Side-chain changes in a nanobody against a plant Defective in cullin neddylation protein

A surface that mixes hydrocarbon with charge poses a chemical problem: a binder must cover the nonpolar groups without stranding polar ones away from water. The site studied here, on a green plant Defective in cullin neddylation protein, was such a surface, with aliphatic and aromatic residues on helices alongside arginines and a polar loop.

Target sequence: MRTSLGQKVLLLAWKMEAQRMGFFSREEFSRGLRALGATTLDKLKKALPKLEEEVDSNPAAFSSFFTFAFKFCLTEPRQKIIDIETAAQMLAIAMPPSEPHLAPFTSFLQAQQEYKAVNLDQWTSFQRFAEEVRPDCSNFDESQAWPLLLDNYVEHIKKHQQETL

Starting nanobody sequence: QVQLQESGGGLVQAGGSLRLSCAASGSLADLFNMGWYRQAPGKQRELLASINMVGLTTYADSVKDRFTISRDNAKNTVYLQINSLKPEDTAVYYCNSDTNEFYEDGEEYWGQGTQVTVSS

This is the structural model for those sequences.
């Protein structure tokens, strides 16, 4: 499964960047891998099951990893946003495949025409949304300060539920 | 060192499809970035599609709806599916690899290219 391999590579990148404090550029990551050598990368690959357990069992570790995934997509100086297609692809890599909101939200992102890009606040808000909001969105609280993107997603989901009844 | 070998080109009628292959060899070949380019006679080489080490893909606007890049890491092979071909797609298609992330010298590598010719 290509998504599973992409997640594994991203986990390795996240862990190497965390160990090299203060570096978040793609170029610094490339130098770090080269400086560690193929043998070191092989050792990190062998440690992969432990990294997967860490992000699966530790919310702070997952939040750090999920934020890293957004920053990994930033390729230009002063870039603060990623386009919808890149965001949808990276969500599929970074989120657990068992997350009930993953497929519906990425489908919504790719079908809608209002937003051209995602910023970090929208990105991290989706993480919180996925943790707090039921798959049918029945407990979504419109009075909370959610980004409008997520309000629109919830409206989309509720409309589809009405149509299936 | 990374070695790239393209295949799958040929003559095809307009509206047809081809699947181009780029076999990559070398240490850590499954972890480097890959791209497909083309160059028609008298024209500049243009980037068509790329796939990075985590599987993120990008496409030139001109081919976004017709071309698909994919990666088979078990075979260390990157594919370009080219559909709904037009005479304007006639070109030599090149595979490219950026190995800066995994090799000491951090170089780009190119295949020798594969000819795609689309007849009307």

Residues were numbered sequentially along each chain, without an antibody numbering scheme. All structures and effects on binding were a model's estimates, presumably reasonable but never measured.

At the start, the binder's CDR2 loop laid M53, V54 and L56 against target residues including V9, F29, F72 and I93, while T57 hydrogen-bonded to target Q89. CDR1 reached target V9 and L41, and CDR3 met target L33 and R34. Each trial was built on, and compared with, the parent, meaning the best design up to that point. All changes were in the binder.

Trial 1. N52T+L56W+T57P+G106S was predicted to weaken binding greatly, and the parent was kept. The variant could not be placed reliably on the target. In the parent, L56 had rested on target Q89, M90 and I93, and T57 had bonded to Q89, whereas N52 and G106 made little or no contact. A bulky tryptophan beside a proline, which lacks both a hydroxyl and a backbone NH, may have disrupted this part of CDR2.

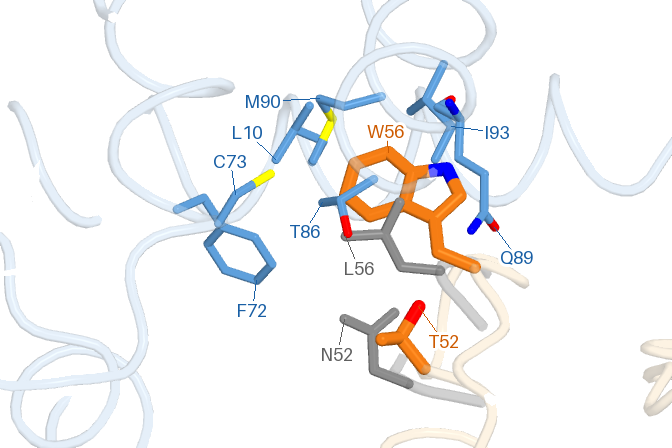
L56W and N52T laid onto the parent's pose near target F72, Q89, M90 and I93, with old side chains gray, new ones orange and target residues blue. Only one of the repeated predictions is pictured each time, with dashes for its possible hydrogen bonds; the text counts only contacts that most of the models share.

Trial 2. D30S+M53I+T57I+E101M scored above the parent and replaced it. The pose shifted. In CDR3, E101 had only grazed target R26 and S30, but methionine packed against target F29 and F72, a plausible gain in nonpolar burial. Binder I53 kept target V9 and exchanged F29 for F72. Binder I57 gave up the side-chain hydrogen bond to target Q89 but retained the backbone one, and D30S removed a marginal contact with target K45. No single change could be credited.

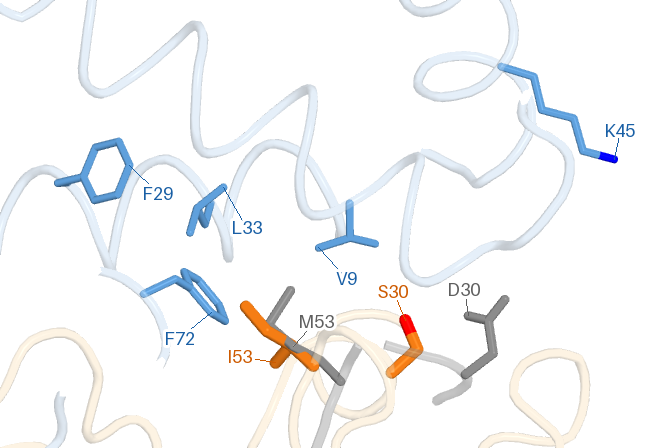
M53I and D30S, with target V9, F29, L33, K45 and F72.

Trial 3. L28T+L56I was predicted to strengthen binding, and both changes were carried forward. Binder I56 kept the leucine's contacts with target Q89, M90 and I93 and added T86, suggesting that branching nearer the backbone suited this helix. In CDR1, L28 had been lying against target R34, while threonine found no lasting partner, so that contact appeared dispensable.

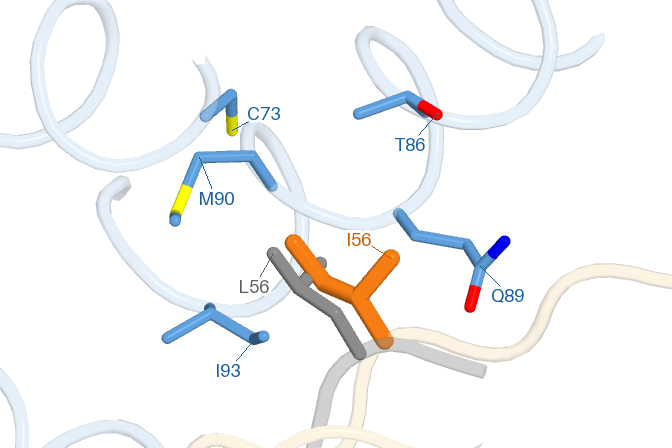
L56I, with target C73, T86, Q89, M90 and I93.

Trial 4. F32Q+T99V scored about level with the parent, which stayed in place. Binder V99 packed on target S30, where threonine had only brushed R26, and Q32 lightly touched target R34, where phenylalanine had no steady partner. Binder S30 also gained a hydrogen bond to the backbone of target G37, and binder L31 packed on target V9. These added contacts brought no net computed benefit.

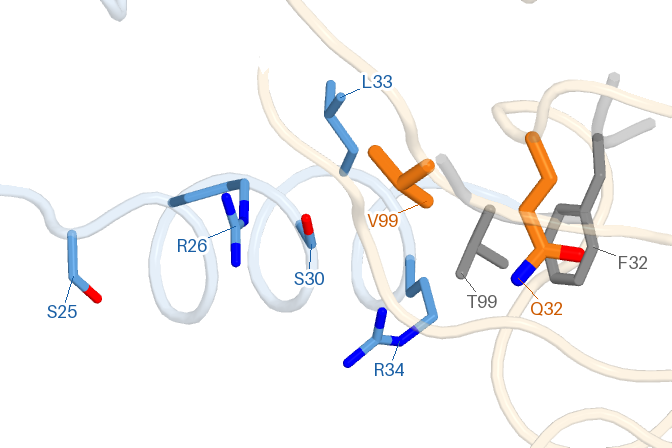
T99V and F32Q, with target R26, S30, L33 and R34.

Trial 5. The calculation strongly disfavored V54M+I56Y, and the pair was dropped. No dependable pose emerged. Binder V54 had nestled among target G6, V9, L10, F72 and I93, with I56 nearby against the helix bearing M90. Both replacements were still largely nonpolar but longer, so the likely difficulty was fit.

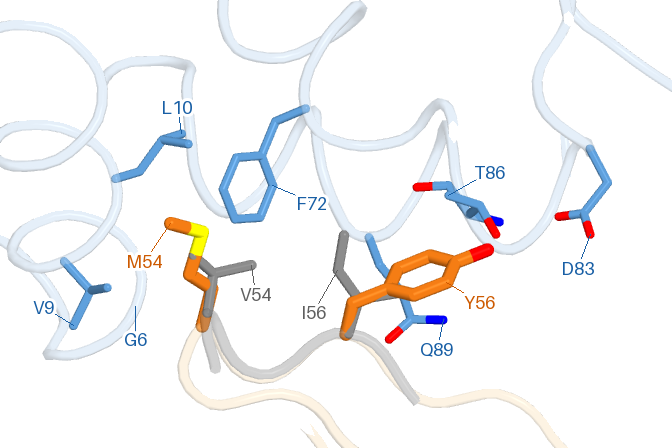
V54M and I56Y laid onto the parent's pose, with target G6, V9, L10, F72, T86 and Q89.

Trial 6. F32Y+G55V scored below the parent and was set aside. The new tyrosine hydrogen-bonded to the backbone of target L33 and packed on R34, contacts that phenylalanine had lacked. Binder V55 merely skimmed target G6 and Q89, much as glycine had skimmed Q89, while binder I53 lost target F72. Replacing a flexible glycine may have distorted CDR2 enough to outweigh the new bond.

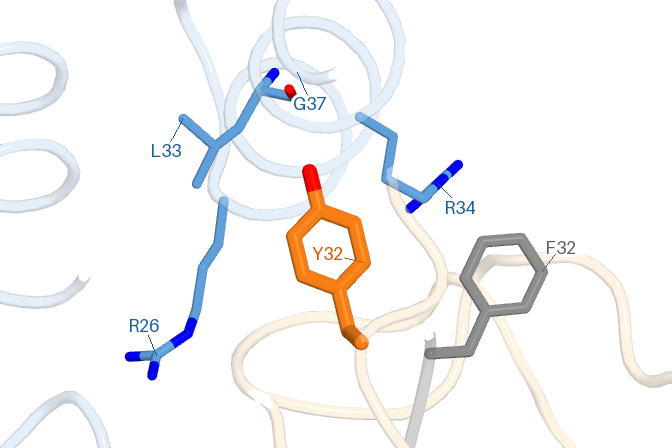
F32Y, with target R26, L33, R34 and G37.

Trial 7. F102M+Y103E was predicted to stabilize the complex and became the parent. Binder F102 had packed on target F68 and F72; methionine kept both and also reached F29 and K71. Its flexible chain may have settled among the aromatic rings more easily than another ring could. Binder Y103 had covered target T75, E76 and P77, whereas glutamate touched only E76. That meeting of like charges offered no obvious advantage, though the two changes were not tested separately.

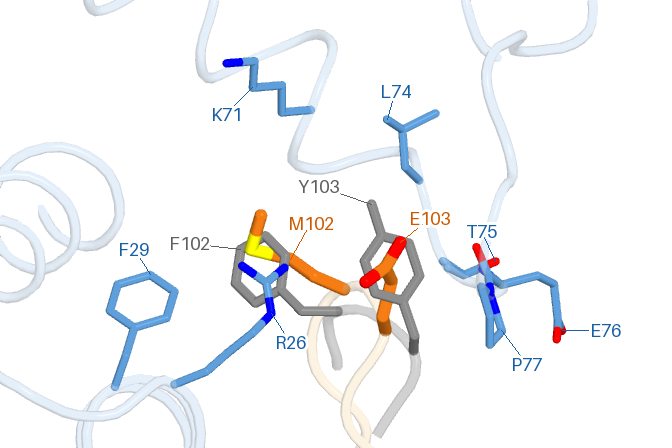
F102M and Y103E, with target F29, K71, T75, E76 and P77.

Trial 8. M102W+D105P was predicted to weaken binding and was not retained. Tryptophan still met target F29, F68 and F72 but lost K71, and binder E103 came away from target E76. Proline barely reached target R34, where aspartate had made no steady contact. Either the larger ring or the stiffer backbone could have unsettled CDR3.

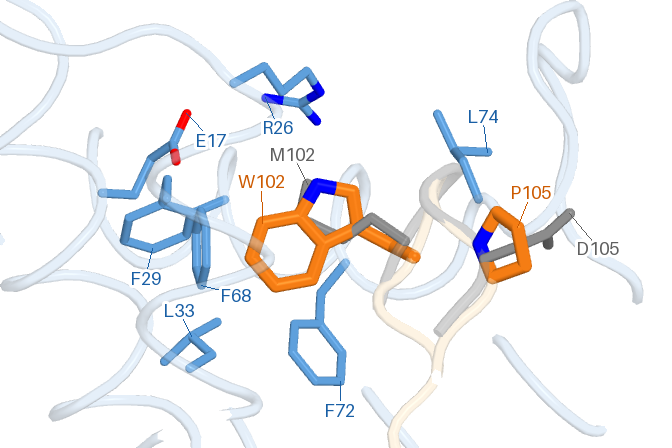
M102W and D105P, with target F29, L33, F68 and F72.

Trial 9. With T99E+E103Y the design scored below the parent, which was kept. Binder T99, by then packed on target R34, gave way to a glutamate that formed salt bridges with R26 and R34. The pose shifted, and the restored Y103 lay on target R26, where E103 had touched E76. Exposed salt bridges often barely repay the cost of shedding water, and these may not have offset the rearrangement.

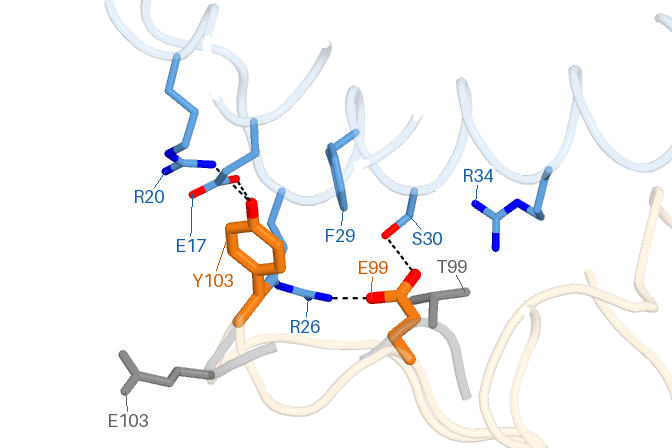
E103Y and T99E, with the parent laid onto the new pose near target R26, F29, S30 and R34.

Trial 10. T99N+M102W was disfavored by the calculation and discarded. Binder N99 held target R34 more loosely than threonine had. Tryptophan left the methionine's site at target F29, F68, K71 and F72, instead packing on A13 and making a backbone hydrogen bond to target S30. Binder E103 again lost target E76. Two setbacks with different partner changes suggested that tryptophan fitted position 102 poorly.

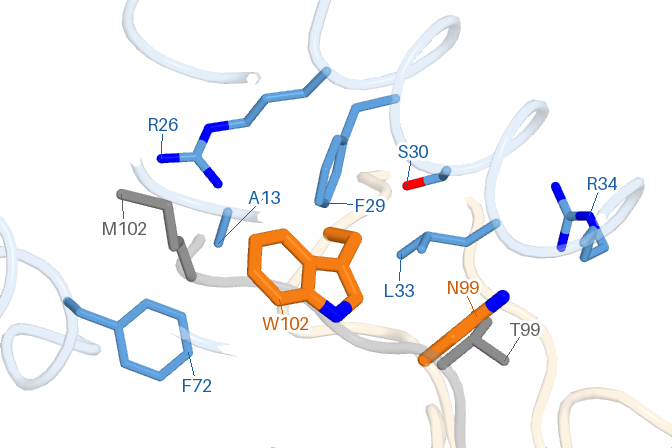
M102W and T99N, with the parent laid onto the new pose near target A13, F29, S30, R34 and F72.

Trial 11. S30A+V54Q+I57N+E103D scored far below the parent and was rejected. The model gave no trustworthy arrangement, so only the old contacts could be read. Binder S30 had grazed target G37, I57 had bonded to Q89 through its backbone, and E103 had touched E76. The chief suspect was V54Q, which offered a longer, polar side chain to the hydrocarbon of target V9, L10, F72 and I93.

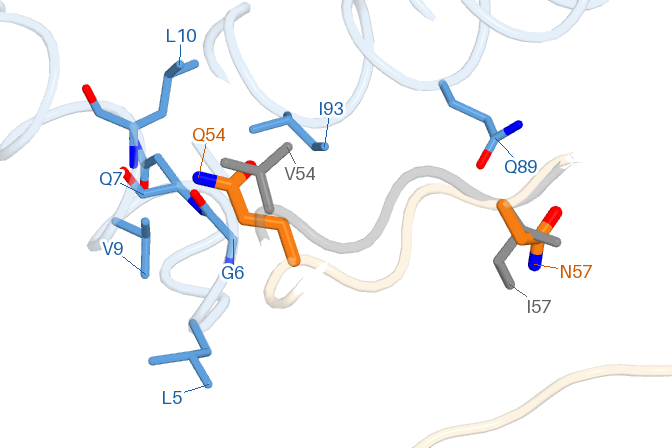
V54Q and I57N laid onto the parent's pose, with target G6, V9, L10, Q89 and I93.

Trial 12. S30N+I56N was predicted to destabilize the complex severely, leaving the parent in place. The variant's position on the target was uncertain. Binder S30 had hardly touched the target, but I56 had covered target T86, Q89, M90 and I93. Asparagine is not far from isoleucine in size, so its polarity was the more probable fault.

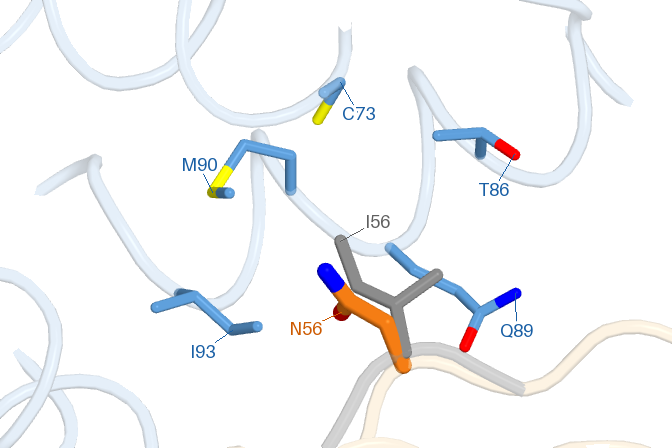
I56N laid onto the parent's pose, with target T86, Q89, M90 and I93.

Trial 13. V54P+E103S fell far below the parent in score and was not adopted. Serine formed hydrogen bonds to the backbone of target L74, T75 and E76, where glutamate had only packed on E76. Proline, however, kept just G6 and F72 of the valine's target partners, losing V9, L10 and I93. The added polar bonds apparently could not make up for that nonpolar packing.

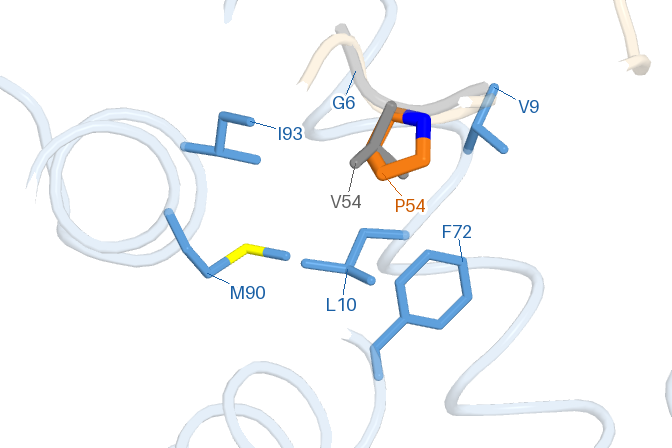
V54P, with target G6, V9, L10, F72 and I93.

Trial 14. L31S+G106Q was predicted to weaken binding, and the parent stood. Binder L31 had packed on target V9, but serine made no stable contact, and the pose moved. Position 106 stayed clear of the target with either residue. The leucine therefore probably helped to seat CDR1, although an indirect effect of replacing the glycine remained possible.

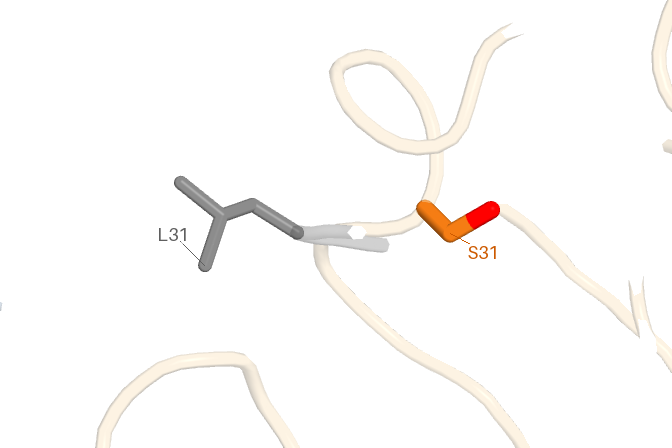
L31S, with the parent laid onto the new pose and no target residue near enough to draw.

Trial 15. V54N+D105Q was heavily disfavored by the calculation and abandoned. No convincing complex was obtained. Binder D105 had no steady contact to lose, which pointed to position 54. An amide there would presumably have to shed water with few hydrogen-bond partners among target V9, L10, F72 and I93.

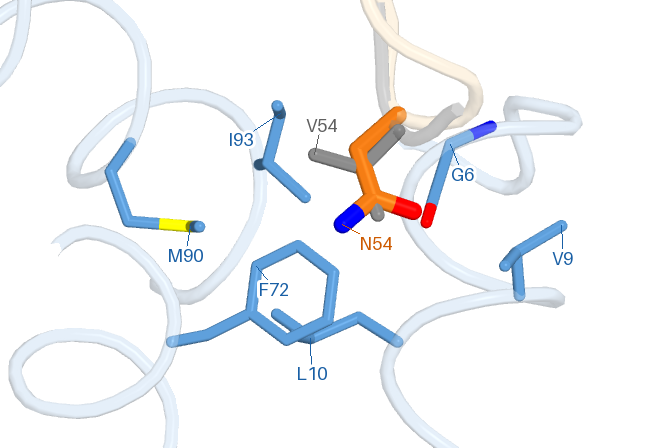
V54N laid onto the parent's pose, with target G6, V9, L10, F72 and I93.

Trial 16. T28R+S30W scored below the parent and went no further. Binder S30 had only skimmed target G37; tryptophan packed on V9, L36 and G37 and made a backbone hydrogen bond with R34. Binder M101 gained target F29, while R28, like the threonine before it, stayed at the fringe near target A38. The contacts did not explain the decline.

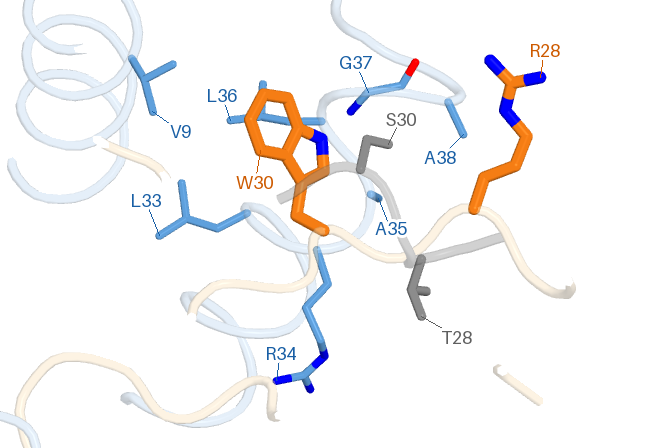
S30W and T28R, with the parent laid onto the new pose near target V9, R34, L36, G37 and A38.

Trial 17. L31T+I57T+M102S+E104M was predicted to weaken binding sharply and was not kept. Binder T57 regained its side-chain bond to target Q89, and M104 packed on and bonded to target R26, which glutamate had only grazed. But binder T31 lost target V9, and S102 traded the methionine's aromatic site for a backbone bond to target L74. The pose shifted, and binder I53 lost target F72. Hydrogen bonds again seemed a poor exchange for nonpolar contact.

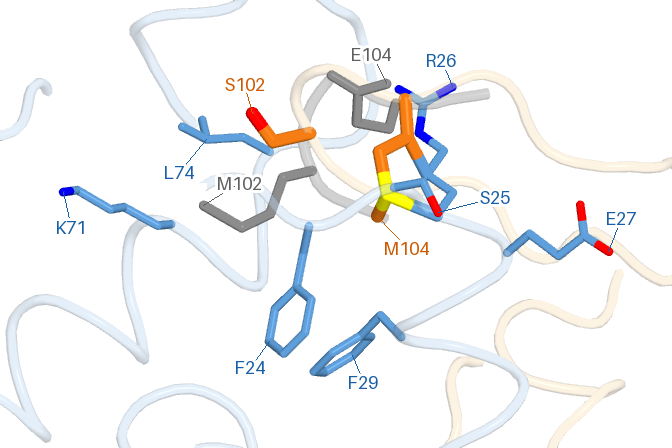
M102S and E104M, with the parent laid onto the new pose near target R26, F29, K71 and L74.

Trial 18. I53Y+D105N scored far below the parent, which was retained. Tyrosine packed on target V9 and F72 as isoleucine had, and position 105 remained out of contact. Elsewhere, binder I56 lost target T86, M102 lost F72 and E103 lost E76. The larger ring may have kept its own contacts by pushing other residues away from theirs.

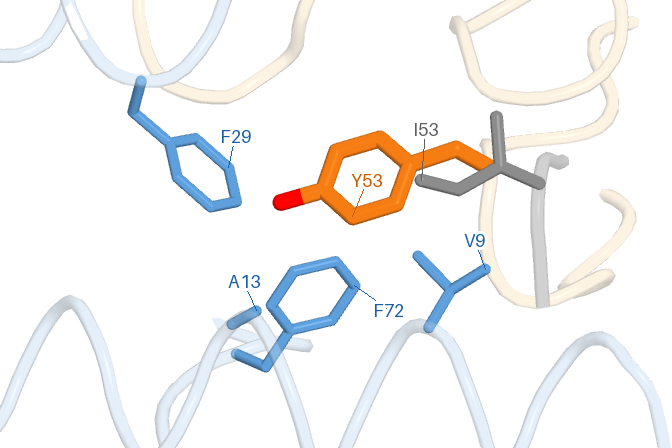
I53Y, with target V9, A13, F29 and F72.

The best design overall was that of trial 7, carrying L28T+D30S+M53I+L56I+T57I+E101M+F102M+Y103E. It scored far above the start, and its interface was predicted with moderate confidence.

Final nanobody sequence: QVQLQESGGGLVQAGGSLRLSCAASGSTASLFNMGWYRQAPGKQRELLASINIVGIITYADSVKDRFTISRDNAKNTVYLQINSLKPEDTAVYYCNSDTNMMEEDGEEYWGQGTQVTVSS

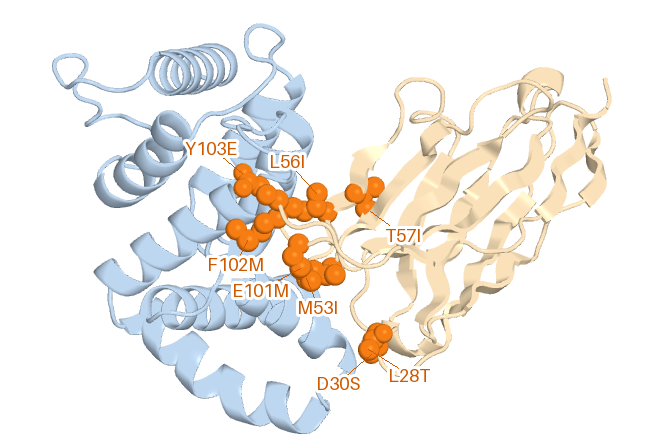
The whole final complex, with the target pale blue, the binder pale orange and side chains that differed from the start as orange spheres.

The predictions favored compact, branched hydrocarbon side chains in the binder's CDR2: I53 against target V9 and F72, V54 among G6, V9, L10, F72 and I93, and I56 along T86, Q89, M90 and I93. Binder position 57 bonded to target Q89 through its backbone and did not need a hydroxyl. In CDR3, the calculation favored flexible, nonpolar methionines, with M102 against target F29, F68, K71 and F72, and M101 ending on L33. Binder L31 covered target V9, while lesser contacts joined binder N73, T99 and E103 to target L5, R34 and E76, respectively.

The predictions argued against longer, polar or proline residues at binder position 54, aromatics at 53 or 56, asparagine at 56, small polar residues at 31, and tryptophan or serine at 102. Because changes always came in groups, each of these preferences was an inference. Overall, the calculation favored a close nonpolar fit around target V9 and F72, and did not reward extra hydrogen bonds or salt bridges when that fit was disturbed.